Designing an antibody against ribosomal protein L30e

A phenylalanine sits on a strand of this target, a greasy spot in a site otherwise rich in lysines and glutamates. The target is the 50S ribosomal protein L30e from a Candidatus Aenigmatarchaeota archaeon, and the binder is an antibody Fv. All structures and binding outcomes here are computed, and none is measured in the lab.

Target sequence: MYIKVIFMKAANIIKDALKNKKLIIGTRTVTRGIKNGLVDTVIFASNCPEYIKSDLNYYAKITGMKLMEFEGNSAKLGETCGKPFNILVVGIKR

Starting antibody: VH: EVQLQQSGAELVKAGASVKLSCPASGLDFTFYFMHWVKQRPEQGLEWIGRINLGTGVTKFDPKFQGKATITADTSSNTAYLQLSSLTSEDTAVYYCARALLMYLEYWGQGTTLTVSS VL: DIQMTQSSSSFSVSLGDRVTITCKATEDIISILAWYQQKPGSAPRLLISGASILETGVPSRFSGSGSGKDYTLSITSLQTEDVATYYCQQAYQLPYTFGGGTKLEIK

Here is the predicted structure of the unmutated complex.
Amino acid sequence: MYIKVIFMKAANIIKDALKNKKLIIGTRTVTRGIKNGLVDTVIFASNCPEYIKSDLNYYAKITGMKLMEFEGNSAKLGETCGKPFNILVVGIKR
Amino acid sequence: EVQLQQSGAELVKAGASVKLSCPASGLDFTFYFMHWVKQRPEQGLEWIGRINLGTGVTKFDPKFQGKATITADTSSNTAYLQLSSLTSEDTAVYYCARALLMYLEYWGQGTTLTVSS
Amino acid sequence: DIQMTQSSSSFSVSLGDRVTITCKATEDIISILAWYQQKPGSAPRLLISGASILETGVPSRFSGSGSGKDYTLSITSLQTEDVATYYCQQAYQLPYTFGGGTKLEIK
Repeated sequence: MYIKVIFMKAANIIKDALKNKKLIIGTRTVTRGIKNGLVDTVIFASNCPEYIKSDLNYYAKITGMKLMEFEGNSAKLGETCGKPFNILVVGIKR
Repeated sequence: EVQLQQSGAELVKAGASVKLSCPASGLDFTFYFMHWVKQRPEQGLEWIGRINLGTGVTKFDPKFQGKATITADTSSNTAYLQLSSLTSEDTAVYYCARALLMYLEYWGQGTTLTVSS
Repeated sequence: DIQMTQSSSSFSVSLGDRVTITCKATEDIISILAWYQQKPGSAPRLLISGASILETGVPSRFSGSGSGKDYTLSITSLQTEDVATYYCQQAYQLPYTFGGGTKLEIK
């Protein structure tokens, strides 16, 4: 019997966070949540600017929060969040 | 604890292919990137590409498009680098490096590949 | 592609010296730069990320600075274990690229 290896999808994590009202949307709001110790996981769009990603890398290192790339661009991330606008960064509350 | 134990040295004939492995242990490996870096004495360090261990998405230096394939197996926590159509220019040490994103925090010990004519 | 140039390939140094290693990018990389230390027979070790952020476990005698295209790694009071080759790397734009390395040698 062959067992298929399946990669995890960030979209499923986001949809679960939406259902549980734990999703934080937007770079500024997520950054504030990180600094206040409220964020477990950050997910960023594939077209997220490098300076934002460098800052997120630093925060993940010092806080132990998880960092994950979304499998699409900011338009797709916005769509996944049920929003009509582009989203570069989302966070999942602890 | 993170442990990157790369596969042992390889001696392979020109024209063949080789698949190098980078097993990792430790916590949830799917929240990391695995990068591959080539080192030759006269060429220094060259970034080959990376794989998102959570999504399987890869990125490559265009120089290595068609030469290198990067894969991962999440059930065994192992990343792979396959090199095709080997030439003497592929003789090098190949490192895997785990990263949260772009800064290469933990490196494997390197695998020496020698391509013989 | 962004090219990274380390103008000195080697320095002869003495224990206790202050050593400064330079790295220049062909484009502004807005401090998205790393420094690595590599000893013979070993893999590189990340010392500094974001041009100036010291990695955990790296001695405080190491520091990084710079902006735009020009970056430096400094070692105050050089120790014997600091004898190695040092590489810069930009992570601002794919493909990531490394400098050619600067080797420190004891006089």

Numbering runs sequentially along each chain. Antibody residues are marked heavy-chain or light-chain, and unmarked residues are the target's. At the start, heavy-chain Leu101 in CDR-H3 rests on that phenylalanine, Phe44, while its neighbors and the light chain line the helix carrying Tyr51 to Lys61. Each mutant is built on the best design so far, called the reference.

1. The heavy-chain M102Q/E105Y mutant is predicted to underperform the reference by a wide margin. Heavy-chain Met102 lies against Lys53 and Ser54, and heavy-chain Glu105 forms a salt bridge with Lys61. The swaps make one side chain more polar and strip the other's charge. Either could matter, but the mutant has no reliable docked structure to inspect.

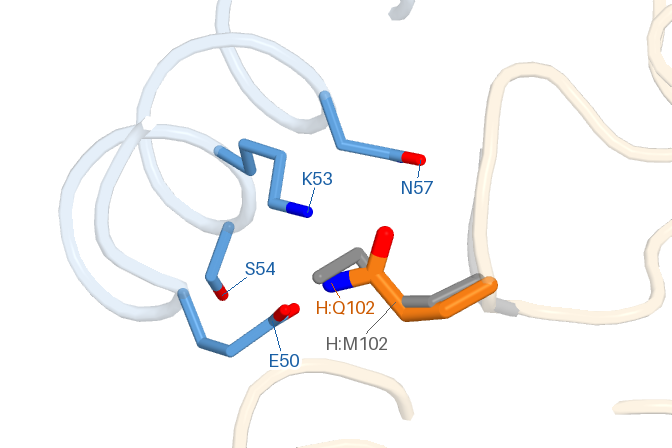
Heavy-chain M102Q laid onto the reference pose near Lys53 and Ser54, with the old side chain gray, the new one orange and target residues blue. Each close-up shows one of several predicted models, with close polar atoms joined by dashes; the discussion ignores those that don't recur across predictions.

2. Next is heavy-chain N52E/M102F with light-chain I30Q, predicted to bind far more weakly than the reference. Before the swaps, heavy-chain Asn52 grazes Glu69, heavy-chain Met102 meets the helix, and light-chain Ile30 leans on Tyr51. Afterward the antibody cannot be placed with confidence. A new glutamate beside Glu69 may be repelled, though this mutant alone cannot separate the three changes.

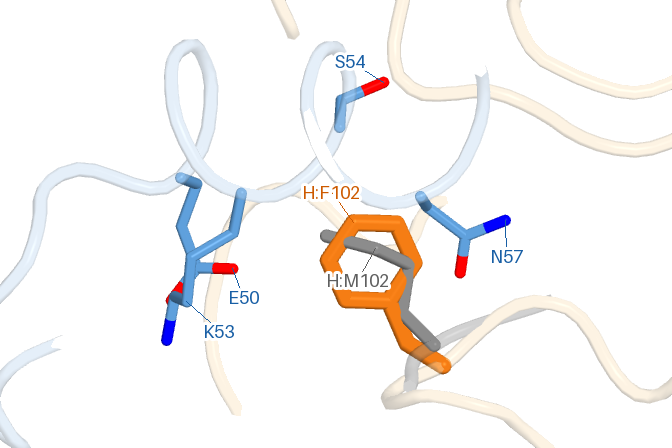
Heavy-chain M102F overlaid on the reference pose, with Glu50, Lys53, Ser54 and Asn57.

3. It would seem that heavy-chain N52W/L101Y with light-chain A91R leaves predicted affinity far lower. Heavy-chain Leu101 normally nestles among Phe44, Lys53 and Asn57, while light-chain Ala91 only brushes Glu50. All three replacements are bulkier, so crowding is plausible, but no dependable pose emerges to confirm it.

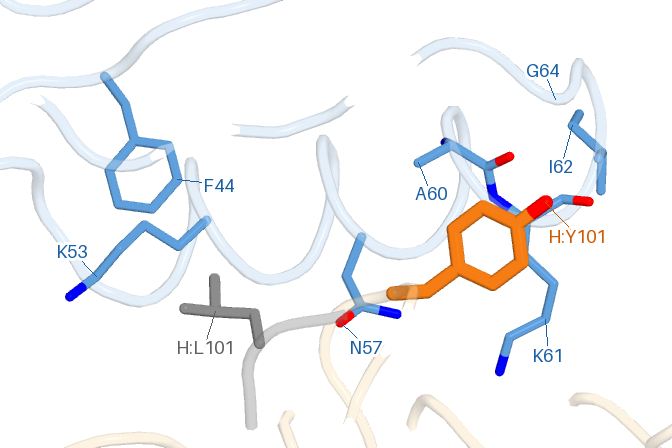
Heavy-chain L101Y overlaid on the reference pose, near Phe44, Lys53 and Asn57.

4. After heavy-chain F33L with light-chain I32D, modelled binding moves sharply downward. In the reference, heavy-chain Phe33 rests against Glu69, and light-chain Ile32 against Tyr51 and Ser54. The mutant gives up an aromatic ring at one contact and brings a charge to the other, and its placement becomes uncertain.

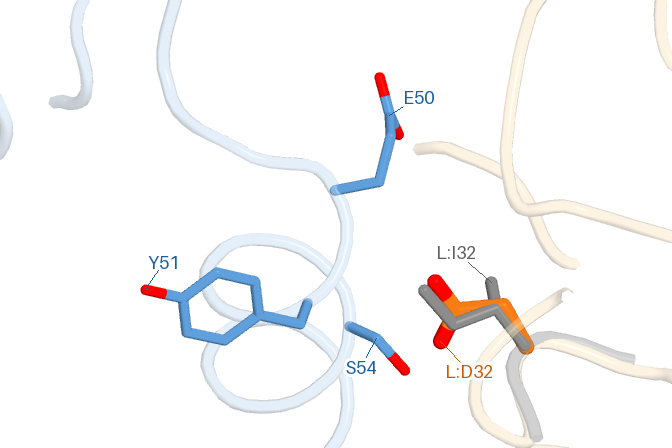
Light-chain I32D overlaid on the reference pose, with Glu50, Tyr51 and Ser54.

5. With light-chain I32D alone, predicted binding falls far short of the reference, again without a trustworthy pose. This swap is therefore enough for a loss like mutant 4's, leaving the effect of heavy-chain F33L unknown. Aspartate probably covers Tyr51 poorly, is costly to pull out of water, and may be repelled by nearby Glu50.

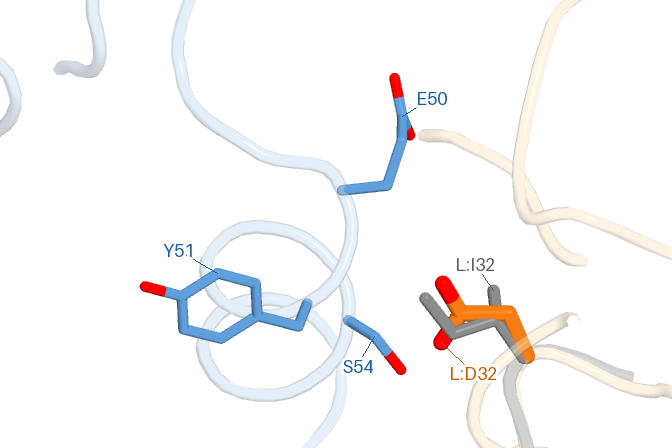
The single swap light-chain I32D on the reference pose, beside Glu50, Tyr51 and Ser54.

6. Heavy-chain T55S gives an antibody predicted to bind far more strongly, and it becomes the reference. The threonine in CDR-H2 only skims Phe7, Met8 and Glu69, whereas serine hydrogen-bonds to the Glu69 backbone. Heavy-chain Asn52 now bonds to that backbone too, and heavy-chain Ser75 reaches Val5. Serine is threonine without a methyl group, and shedding that branch likely lets the loop settle against the target's strand.

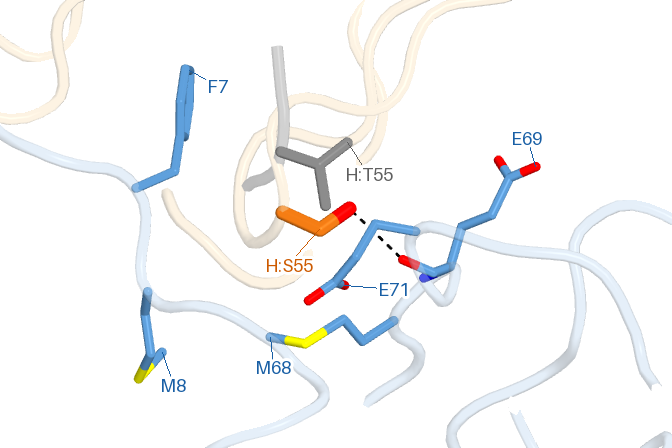
Heavy-chain T55S with Phe7, Met8, Met68, Glu69 and Glu71.

7. Heavy-chain S55T/M102F with light-chain I30Q appears to leave predicted affinity lower. The restored threonine loses the Glu69 backbone bond, and heavy-chain Arg50 loses a salt bridge to Glu69. Heavy-chain Phe102 still meets Lys53 and Ser54 but lacks methionine's contacts with Asn57, while light-chain Gln30 hardly reaches Tyr51. This mutant does dock, and it differs from mutant 2 only in lacking heavy-chain N52E, which implicates that glutamate in the earlier loss.

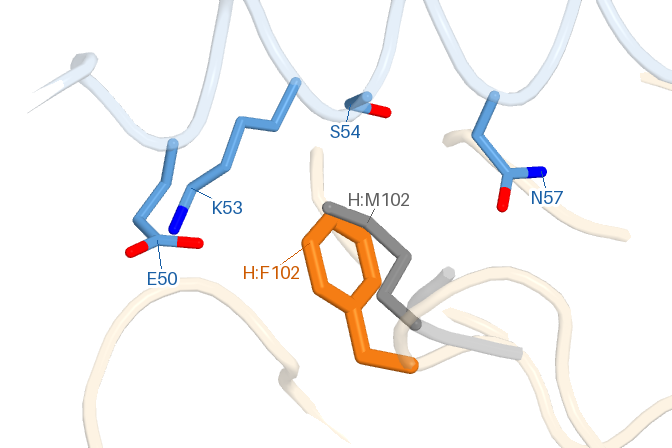
Heavy-chain M102F with Glu50, Lys53, Ser54 and Asn57.

8. With heavy-chain S55I and light-chain S49K, computed binding drops steeply, and no convincing pose remains. Isoleucine is branched and lacks the hydroxyl that heavy-chain Ser55 offers the Glu69 backbone. Light-chain Ser49 sits at the edge of Lys61, so lysine there could bring like charges together. Either swap might be responsible.

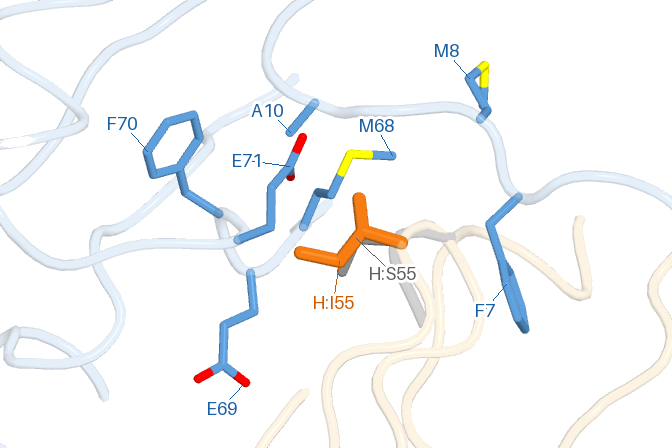
Heavy-chain S55I overlaid on the reference pose, near Met8, Met68 and Glu69.

9. The heavy-chain L101F/M102S/E105R mutant is expected to underperform the reference badly. Heavy-chain Leu101 and Met102 together cover Phe44, Lys53, Ser54 and Leu67, and both use their backbones to hydrogen-bond with Asn57. Enlarging one and shrinking the other may spoil that fit, while the arginine adds positive charge near Lys61. The mutant's own contacts are unresolved.

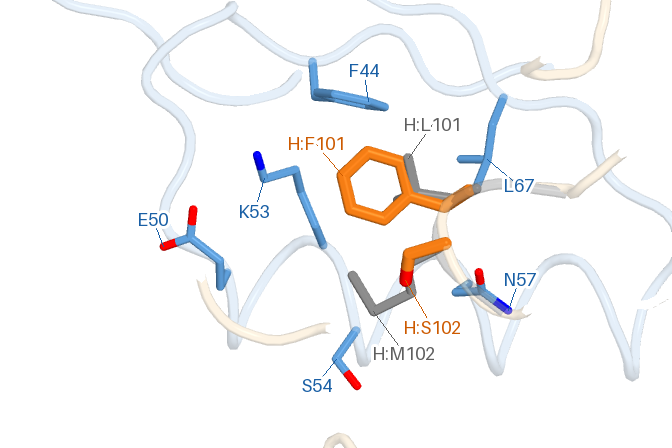
Heavy-chain L101F/M102S on the reference pose, with Phe44, Lys53, Ser54, Asn57 and Leu67.

10. Next is heavy-chain D28T/N52S, predicted to bind more strongly, and both swaps enter the reference. Heavy-chain Ser52 keeps the Glu69 backbone bond with a smaller side chain. Heavy-chain Phe33 gains Leu67, although heavy-chain Tyr103 lets go of Asn57 and light-chain Ile53 of Tyr58. Heavy-chain position 28 makes no lasting contact before or after, so the serine is the likelier cause, but it is not tested alone.

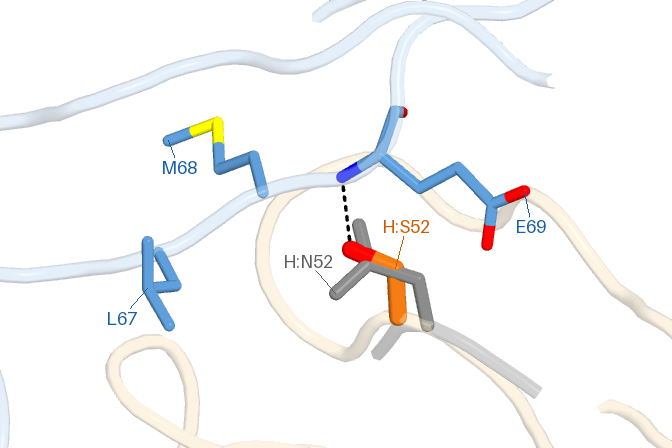
Heavy-chain N52S with Leu67, Met68 and Glu69.

11. It would seem that heavy-chain F33K/L101S/M102Y leaves computed affinity much lower, with no settled pose. In the reference, heavy-chain Phe33 and Leu101 share the hydrophobic patch of Phe44 and Leu67. Lysine and serine are presumably poor covers for it, and tyrosine puts a rigid ring where flexible heavy-chain Met102 follows the helix.

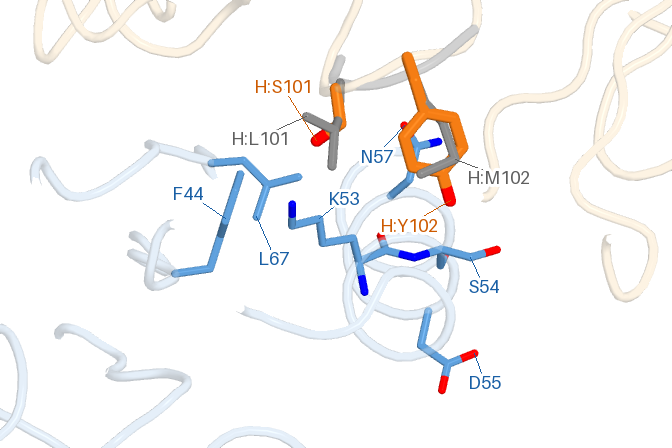
Heavy-chain L101S/M102Y on the reference pose, with Phe44, Lys53, Ser54, Asn57 and Leu67.

12. After heavy-chain T28D/T30D/L53A, modelled binding moves upward, making this the reference. Heavy-chain position 30 trades a hydrogen bond with Lys66 for a salt bridge with Lys9, and the restored heavy-chain Asp28 grazes Lys66. Heavy-chain Ala53 drops leucine's faint touch on Phe7, which the framework also releases. Meanwhile heavy-chain Phe31 gains Thr41 and Met68, and light-chain Ile53 regains Tyr58. Acids plausibly suit this lysine-bearing edge, but the credit belongs to the swaps as a group.

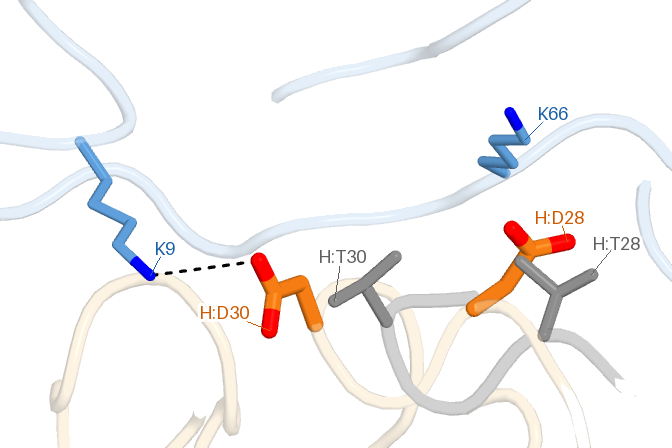
Heavy-chain T28D/T30D with Lys9 and Lys66.

13. The light-chain I30E mutant's predicted binding roughly parallels the reference, and the swap is not kept. Isoleucine and glutamate both make only glancing contact with Tyr51. The position is probably exposed enough for a charge to stay in water, unlike light-chain position 32 in mutant 5.

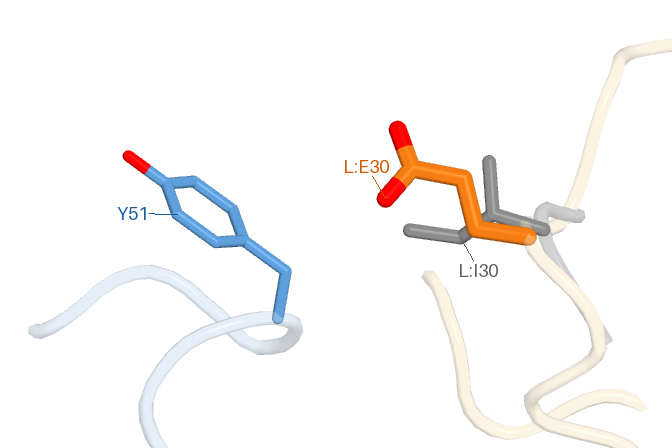
Light-chain I30E beside Tyr51.

14. Heavy-chain D28E/L100I with light-chain Y96L is predicted to bind far more weakly, and its docking is uncertain. Heavy-chain Leu100 lies on Ala60 and Lys61, while heavy-chain Asp28 and light-chain Tyr96 merely brush Lys66 and Glu50, respectively. These contacts do not readily explain so large a loss, though altered branching or the missing ring might reshape the loops.

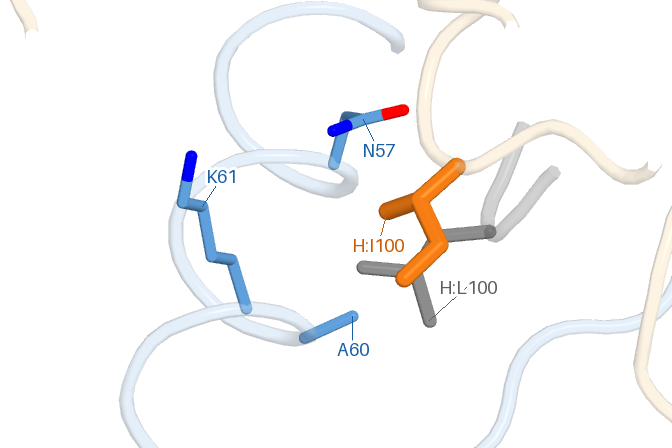
Heavy-chain L100I overlaid on the reference pose, with Asn57, Ala60 and Lys61.

15. Heavy-chain F31T appears to leave predicted affinity lower. The phenylalanine spans Thr41, Lys66 and Met68, whereas threonine reaches only Lys66. Heavy-chain Ser52 also loses its packing against Glu69, and a new contact between light-chain Tyr92 and Glu50 does not compensate. This single swap suggests that a broad hydrophobic side chain helps by lying across the strands.

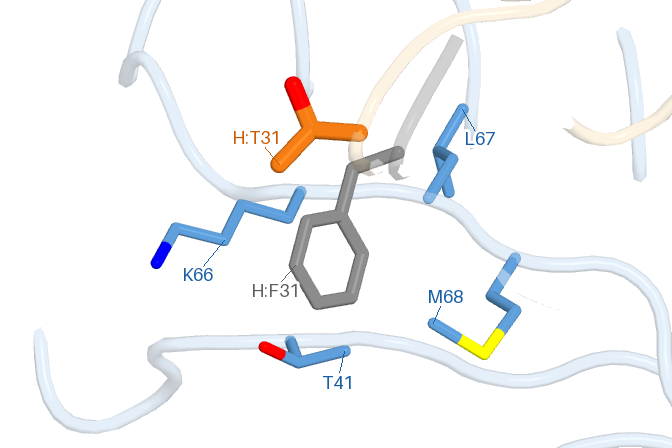
Heavy-chain F31T with Thr41, Lys66, Leu67 and Met68.

16. Following heavy-chain S55F/L101Q, computed binding moves far downward, and the antibody docks differently. Heavy-chain position 55 leaves Met68 and Glu69 for Pro84 and Phe85. Heavy-chain Gln101, away from Phe44, bonds to the backbones of Ala11 and Thr80 and rests against Lys15. These new contacts probably reflect the loss of the original anchors.

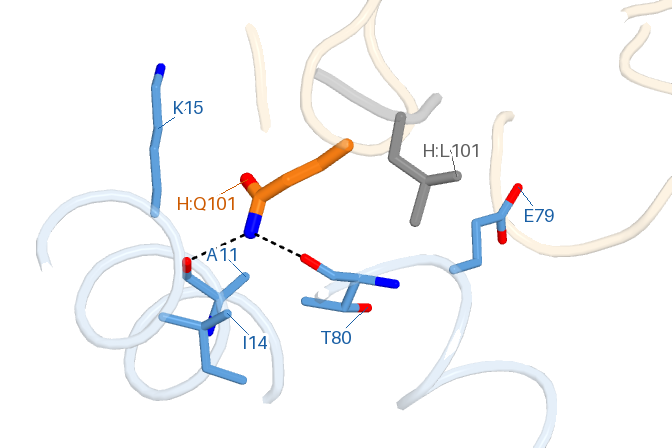
Heavy-chain L101Q, with the old antibody laid onto the new pose, near Ala11, Lys15 and Thr80.

The best design is mutant 12, predicted to bind far better than the start. Its net swaps are heavy-chain T30D/N52S/L53A/T55S, and its modelled interface is confident.

Final antibody: VH: EVQLQQSGAELVKAGASVKLSCPASGLDFDFYFMHWVKQRPEQGLEWIGRISAGSGVTKFDPKFQGKATITADTSSNTAYLQLSSLTSEDTAVYYCARALLMYLEYWGQGTTLTVSS VL: DIQMTQSSSSFSVSLGDRVTITCKATEDIISILAWYQQKPGSAPRLLISGASILETGVPSRFSGSGSGKDYTLSITSLQTEDVATYYCQQAYQLPYTFGGGTKLEIK

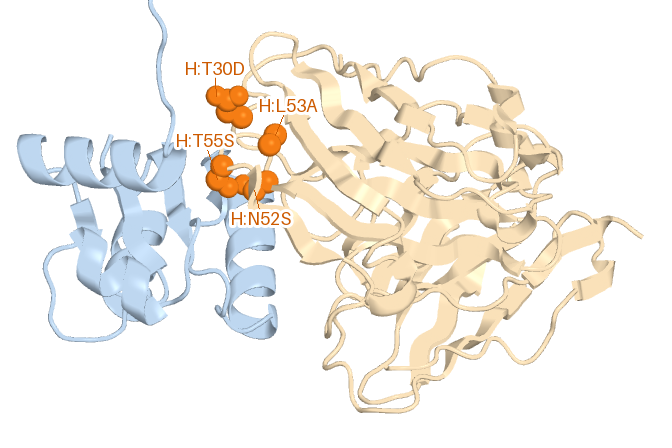
The whole final complex, with the target pale blue, the antibody pale orange and side chains that differ from the start as orange spheres.

The predictions favor a hydrophobic center: heavy-chain Phe33 and Leu101 over Phe44 and Leu67, heavy-chain Phe31 across Thr41, Lys66 and Met68, and heavy-chain Leu100, heavy-chain Met102 and light-chain Ile32 along the helix. Beside it, they favor small hydroxyl side chains at heavy-chain positions 52 and 55, bonded to the Glu69 backbone. Complementary charges ring the site, pairing heavy-chain Asp30 with Lys9, heavy-chain Arg50 and Lys59 with Glu69, and light-chain Glu55 with Lys61.

They disfavor aspartate at light-chain position 32, threonine at heavy-chain 31, glutamate at heavy-chain 52, and branching or bulk at heavy-chain 55. Heavy-chain Phe33 and positions 100 to 102 are only ever changed alongside other swaps, but every such mutant is predicted to bind worse, so they are safest left as they are.